Mutating a nanobody against Pelagibacter TsaE

The target is TsaE from Pelagibacter, the ATPase subunit of the bacterial machinery that makes the threonylcarbamoyladenosine modification on tRNA. The site lies mostly near the start of the chain, where a strand and a helix run side by side, with a few additional residues from near the other end. The binder is a nanobody (VHH) of 124 residues. All structures and binding effects described here are predicted by computation, and none has been measured in a lab.

Target sequence: MPIAIKDSKIDITSEKLTKELAKEFTKYLKGGEFVFLYGEMGVGKTTFIKYFINEYQKINNLMQTEITSPTFSLLNEYQVKDIRIKHYDLFRINRKQDVNNLDIFEKDNKLITLIEWPQLIADKKDIKFITLTFNYLNDLNNRSVDIKV

Starting nanobody: QVQLVESGGGLVQAGGSLKVSCAASGRTSNIYTMAWFRQAPGKEREFVSGIREGRFASYADSVKGRFTISRDNTKNTVSLQMDSLKPEDTAVYYCAASRRLLLDLSDPEQWTYWGQGTQVTVSS

Numbering runs sequentially along each chain and follows no antibody scheme. On the target, the site takes in the strand from S8 to D11, the helical face formed by K16, L17, E20, L21, E24, F25 and Y28, and nearby residues including K6, L137, N142 and S144.

In the starting model, the nanobody's CDR1 lays Y32 against target K16, L17 and E20. From CDR2, R52 touches target I10, E53 touches L17, R55 forms a salt bridge with D11 and a hydrogen bond with N142, and F56 covers the strand. From CDR3, R100 hydrogen bonds to target Y28, L101 and L102 lie between strand and helix, and D104 meets K6. Each trial mutates the nanobody and is compared with the current lead, which at first is the starting design.

Trial 1 is E53L, in CDR2, and it is expected to reduce affinity sharply. The original glutamate rests against target L17, so a leucine might seem a natural partner, but the mutant cannot be placed on the target with any confidence. L17 has a positively charged neighbour, K16, and the acid may suit that setting better than a purely hydrophobic group does. With no reliable structure for the mutant, this remains an inference. E53 stays.

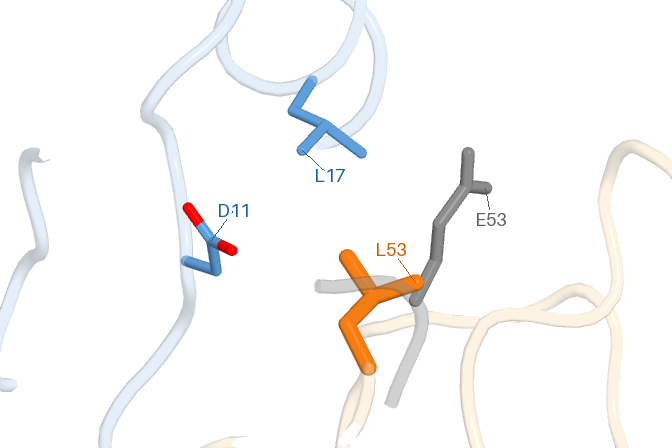
E53L beside target D11 and L17, with the old side chain in gray, the new one in orange and target residues in blue. Only one of the repeated predictions is pictured each time, with dashes for its possible hydrogen bonds; the description keeps to bonds found in a majority of the models.

Trial 2, L101M in CDR3, is predicted to be tolerated, with essentially no change. The leucine contacts target I10, E20 and L21 and makes a backbone hydrogen bond to E24. Methionine keeps that bond and the contacts with E20 and L21, and trades I10 for L17 and side-chain contact with E24. Elsewhere, nanobody Y32 loses touch with target K16. A flexible hydrophobic side chain of similar size can apparently fill the space a little differently at no net cost. As nothing is gained, the current lead keeps its leucine.

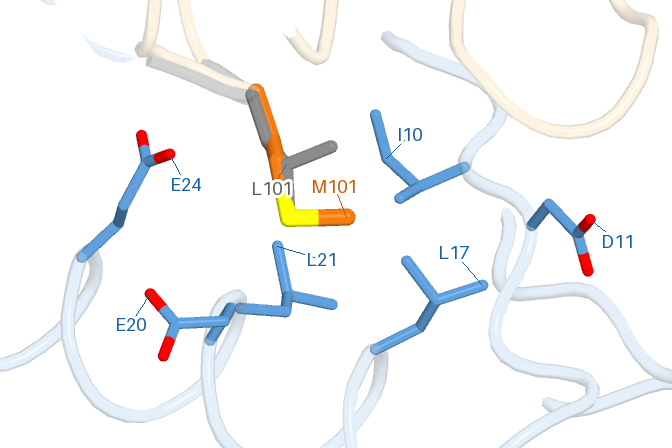
L101M with target I10, D11, L17, E20, L21 and E24.

Trial 3 changes the next residue with L102S, and computed binding goes down a long way. L102 nestles among target I10, L21, E24, F25 and Y28, and its backbone also hydrogen bonds to E24. The serine version yields no dependable binding geometry. These surroundings are largely hydrophobic, and a small polar side chain would probably leave them unfilled. The mutation is dropped.

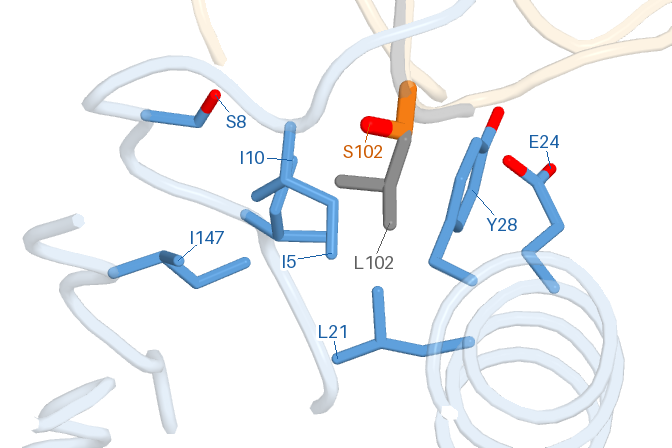
L102S laid onto the earlier design's pose, with target I5, S8, I10, L21, E24, Y28 and I147.

Trial 4 is S58N, in CDR2, which is expected to enhance affinity. Neither the serine nor the asparagine makes lasting contact with the target, so the contacts do not explain the gain. An indirect effect on how CDR2 is held is possible. The S58N design becomes the current lead.

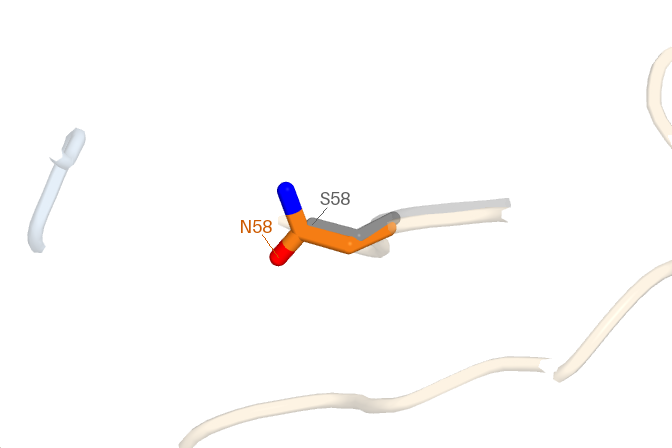
S58N, with no target residue close enough to be drawn.

With Y32N in trial 5, the modelled interface deteriorates badly. This CDR1 tyrosine spans target K16, L17 and E20, whereas asparagine only grazes E20. Further away, nanobody D104 gives up its contact and salt bridge with target K6 and meets A4 instead. An aromatic ring can lie across both a leucine and the aliphatic stems of charged residues, and a short amide probably lacks the surface to do that. Y32 is kept.

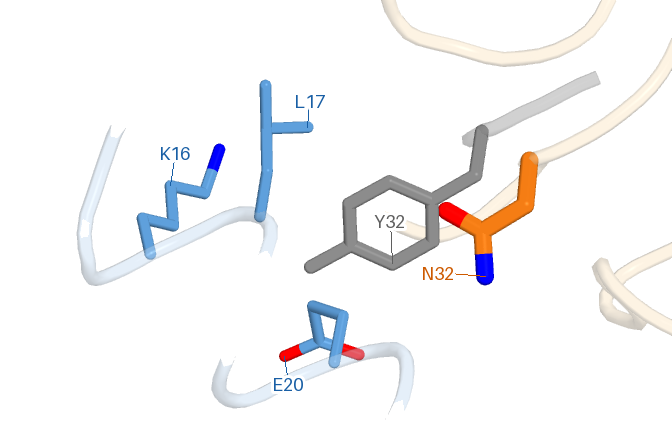
Y32N with target K16, L17 and E20.

Trial 6, L102F, is predicted to be severely damaging. In the current lead, L102 touches target I5, L21, E24 and F25, with its backbone bonded to E24. With phenylalanine there, the model no longer settles on a trustworthy complex. Together with the serine result, this suggests that hydrophobicity alone is not enough and that the space has a particular size and shape, which a rigid ring fits poorly. The leucine remains.

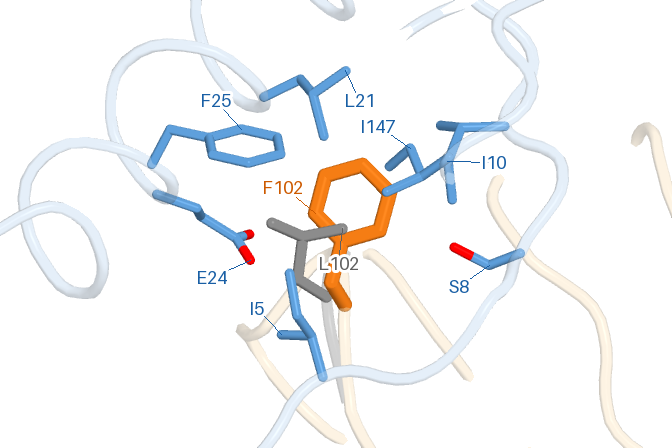
L102F laid onto the earlier design's pose, with target I5, S8, I10, L21, E24, F25 and I147.

In trial 7, S98A near the start of CDR3, computed binding goes up. Position 98 has no consistent contact with the target before or after the change, so any explanation has to be indirect. Removing the hydroxyl may suit the nanobody's own packing at the base of the loop that carries L101 and L102. The current lead now has S58N + S98A.

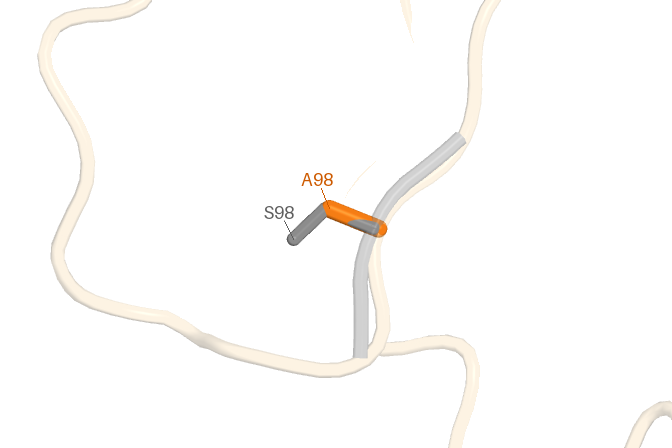
S98A, with no target residue near enough to be shown.

Trial 8 follows with A98V, and the modelled interface improves again. Valine, like alanine, makes no sustained contact with the target. The progression from serine to alanine to valine fits the idea that this position prefers a nonpolar side chain with some bulk, perhaps because it steadies CDR3, although the interface contacts cannot confirm that. Valine is carried forward, giving a current lead of S58N + S98V relative to the start.

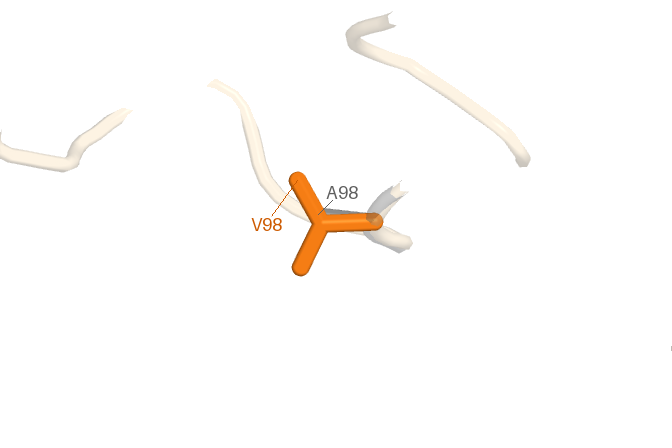
A98V, with no target residue within drawing range.

Trial 9 repeats Y32N on this updated background, where it is again expected to reduce affinity greatly. The tyrosine's contacts with target K16, L17 and E20 shrink to a faint touch on E20, and this time the nanobody shifts on the target. Its R55 loses the hydrogen bond to target N142, its L101 comes away from L17, and its D104 loses the salt bridge with K6. The tyrosine thus seems to help position the other loops as well, and valine at 98 does not make it dispensable. The current lead is unchanged.

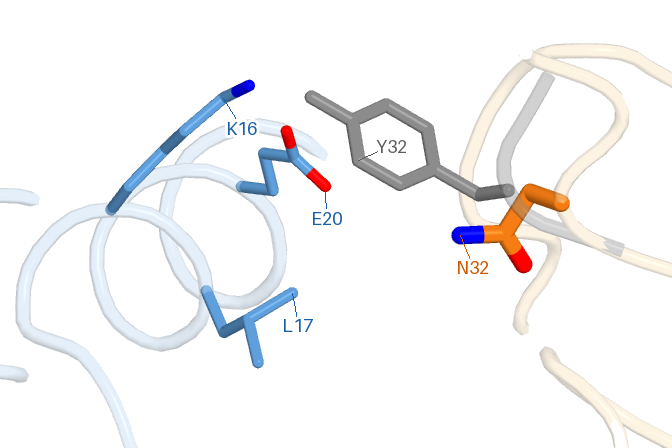
Y32N in the updated background, with target K16, L17 and E20.

Trial 10 is L101F, and computed binding goes down steeply. Phenylalanine reaches the same target residues as the leucine now does, namely I10, L17, E20 and L21, but the backbone hydrogen bond to E24 disappears. Nanobody Y32 also loses target L17, and the salt bridge from D104 to target K6 breaks. The ring probably takes up enough extra room to displace the loop, which the more pliable methionine could avoid. Keeping the same side-chain neighbours is evidently no guarantee of a good fit, and the mutation is discarded.

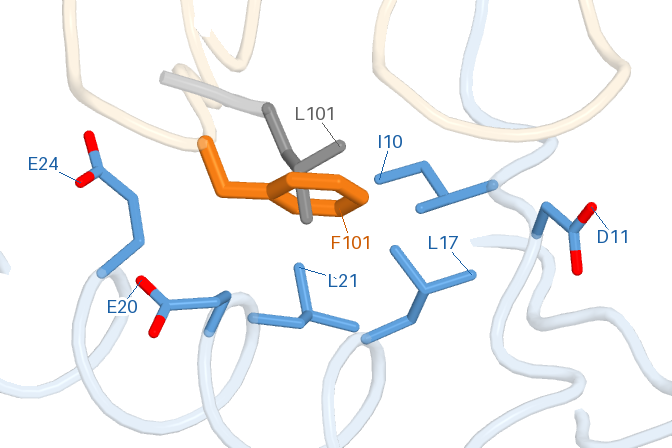
L101F with target I10, D11, L17, E20, L21 and E24.

Trial 11 goes smaller with L101V, which is also predicted to be highly damaging. Valine retains target E20 and L21 but loses I10, L17 and the backbone bond to E24. In addition, nanobody R55 parts from target L137, and D104 loses its hold on K6, salt bridge included. Valine is shorter and branches close to the backbone, so it probably cannot reach across the site. Among the residues tried here, the two that fare well, leucine and methionine, both preserve the E24 bond, while the two that fare badly both lose it. L101 stays.

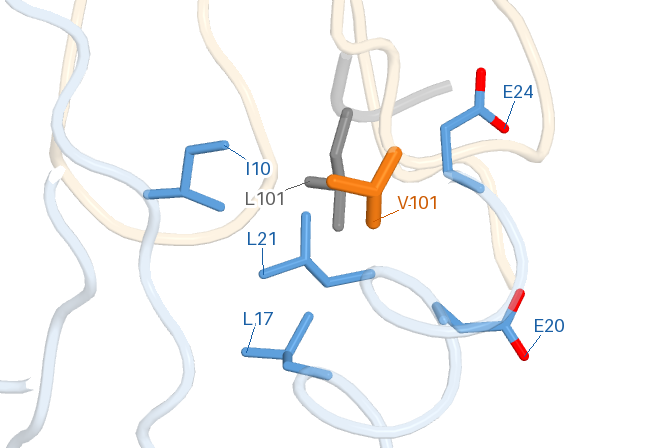
L101V with target I10, L17, E20, L21 and E24.

Under L102H in trial 12, the modelled interface deteriorates drastically. The leucine at this stage lies against target L21, E24, F25 and Y28, with backbone hydrogen bonds to E24 and Y28. The histidine mutant has no credible predicted placement. Histidine is both polar and ring shaped, so it may combine the drawbacks suggested for serine and phenylalanine. It is not adopted.

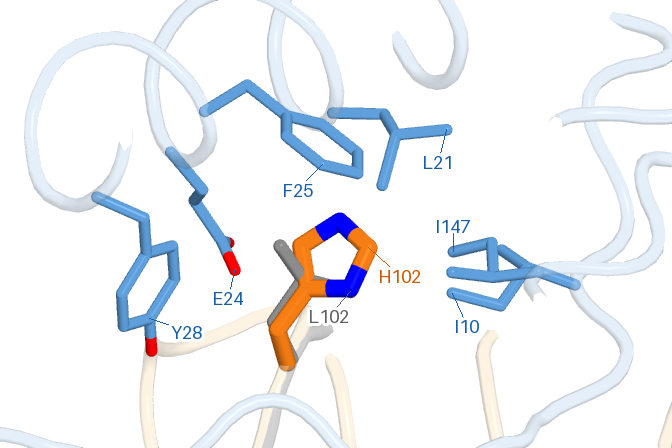
L102H laid onto the earlier design's pose, with target I10, L21, E24, F25, Y28 and I147.

Trial 13, F56L in CDR2, is expected to reduce affinity, though less than the preceding mutation. Phenylalanine covers target K9, I10 and D11 and extends to L137 and S144. Leucine holds on to the K9 to D11 stretch but falls short of L137 and S144, and the neighbouring nanobody R55 loses L137 too. The broad ring appears to bridge parts of the target that are far apart in sequence, a job the smaller side chain only partly does. The current lead keeps F56.

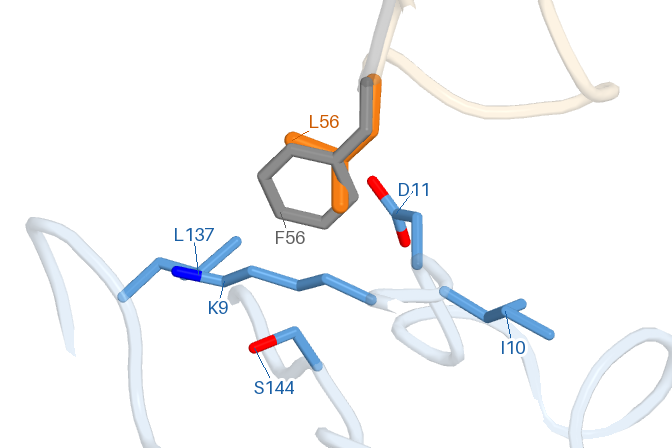
F56L with target K9, I10, D11, L137 and S144.

For Y32H in trial 14, computed binding goes down heavily. Histidine stays in contact with target E20 but lets go of K16 and L17. Having a ring is therefore not sufficient, and the likely reason is that the smaller, more polar imidazole cannot cover the helix as tyrosine does. The tyrosine is retained.

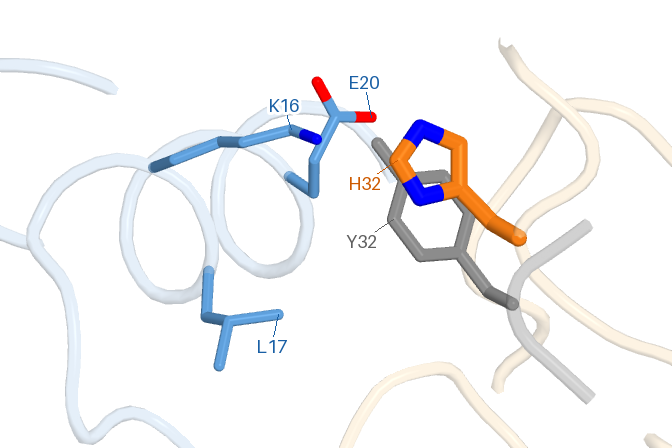
Y32H with target K16, L17 and E20.

Trial 15 is Y32R, and it is predicted to be very damaging as well. Arginine could in principle pair with target E20, but it would also bring a positive charge close to K16 and replace the broad ring over L17 with a flexible chain. The model finds no convincing way to dock this mutant, so these reasons are conjecture. They agree with the asparagine and histidine results in pointing to a need for a large aromatic surface. Y32 stays in place.

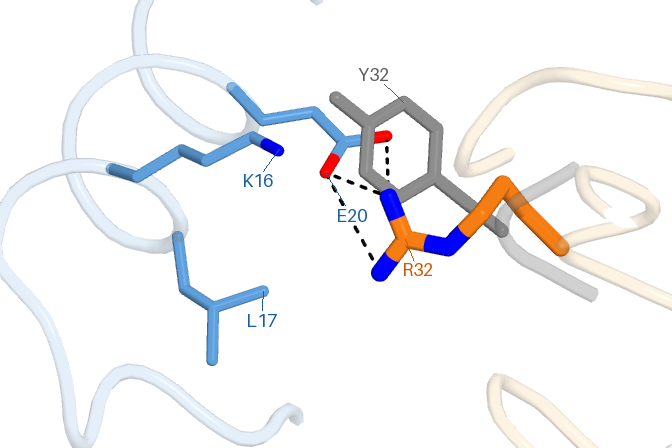
Y32R with target K16, L17 and E20.

Trial 16 introduces G54Q in CDR2, and the modelled interface deteriorates markedly. The glycine only brushes target D11, and glutamine makes no persistent contact of its own. The losses fall on other nanobody residues: E53 loses the salt bridge it makes with target K16 in the current lead, R55 loses a backbone hydrogen bond to D11, and L101 loses L17. A new hydrogen bond from nanobody N30 to target K16 does not compensate. Glycine can adopt backbone angles that are unfavorable for other residues, and this loop may rely on that. The mutation is set aside.

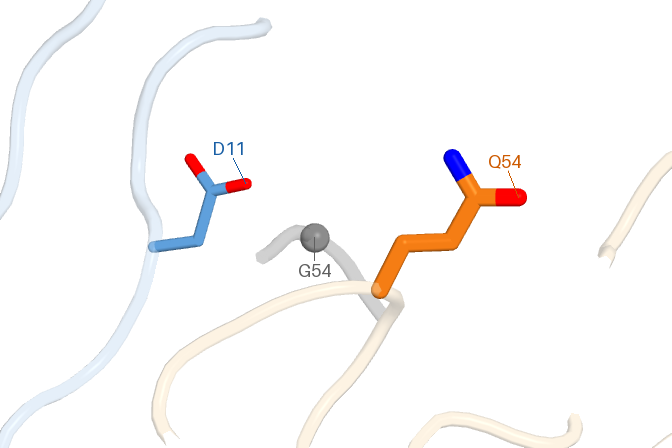
G54Q with target D11.

Trial 17, G54R, is likewise expected to reduce affinity by a wide margin. Although the acidic target D11 is nearby, arginine forms no stable contact with it or with any other target residue. As with glutamine, nanobody E53 loses its salt bridge to K16, R55 its backbone bond to D11, and L101 its contact with L17. Seeing the same losses from a neutral and a charged side chain suggests a problem of loop shape or crowding more than of charge. G54 is kept.

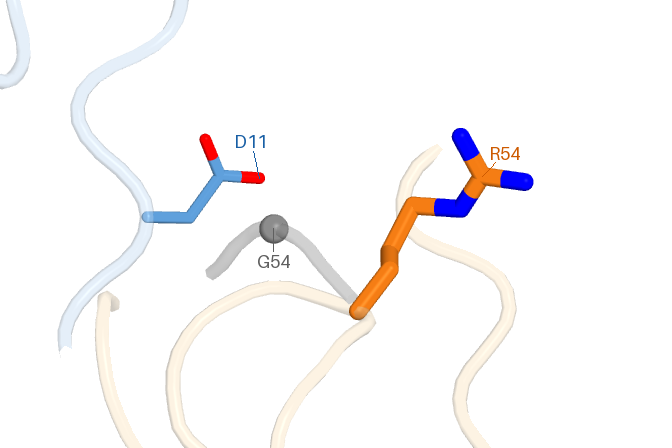
G54R with target D11.

The best design overall is the one from trial 8, carrying S58N + S98V, and its predicted binding is far better than that of the starting nanobody.

Final nanobody: QVQLVESGGGLVQAGGSLKVSCAASGRTSNIYTMAWFRQAPGKEREFVSGIREGRFANYADSVKGRFTISRDNTKNTVSLQMDSLKPEDTAVYYCAAVRRLLLDLSDPEQWTYWGQGTQVTVSS

Its interface is modelled with confidence. Neither mutated residue is in steady contact with the target, yet the contacts around the site differ from those at the start. Nanobody E53 and D104 now form salt bridges with target K16 and K6, and new backbone hydrogen bonds run from R55 to target D11 and from L102 to target Y28. Nanobody R100 has exchanged its hydrogen bond to Y28 for contact with E24. These differences cannot be pinned on either mutation alone.

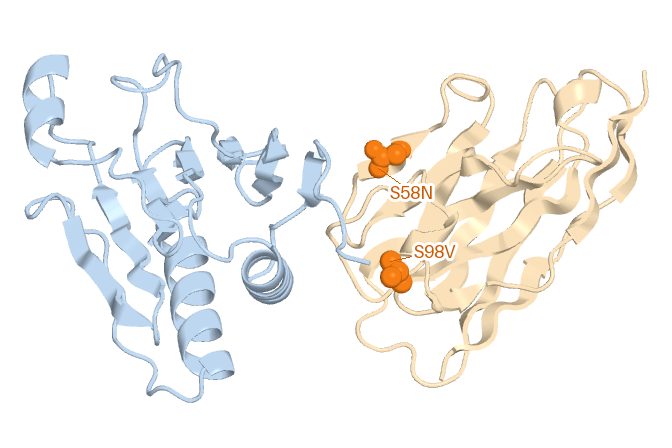
The whole final complex, with the target in pale blue, the nanobody in pale orange and the side chains that differ from the start as orange spheres.

For this target, the predictions favor a closely fitted aliphatic pair in CDR3, lying against target I10, L17, L21 and F25 with its backbone hydrogen bonded to E24. That means leucine at nanobody position 102 and leucine or methionine at 101. They favor large aromatics alongside this pair, with Y32 over target K16, L17 and E20, and F56 reaching from the K9 to D11 strand across to L137 and S144. In CDR2 they favor keeping the acidic E53 near target K16 and the glycine at 54. The salt bridges from R55 to target D11 and from D104 to target K6 also feature in the best model, though neither nanobody residue is tested by mutation.

The changes to avoid, going by the predictions, are rings or shorter side chains at 101 and 102, smaller or charged replacements for Y32, leucine at 53 or 56, and long side chains at 54. The computed gains come from positions that do not steadily touch the target, so the favored design keeps its contact residues and supports them with asparagine at 58 and valine at 98.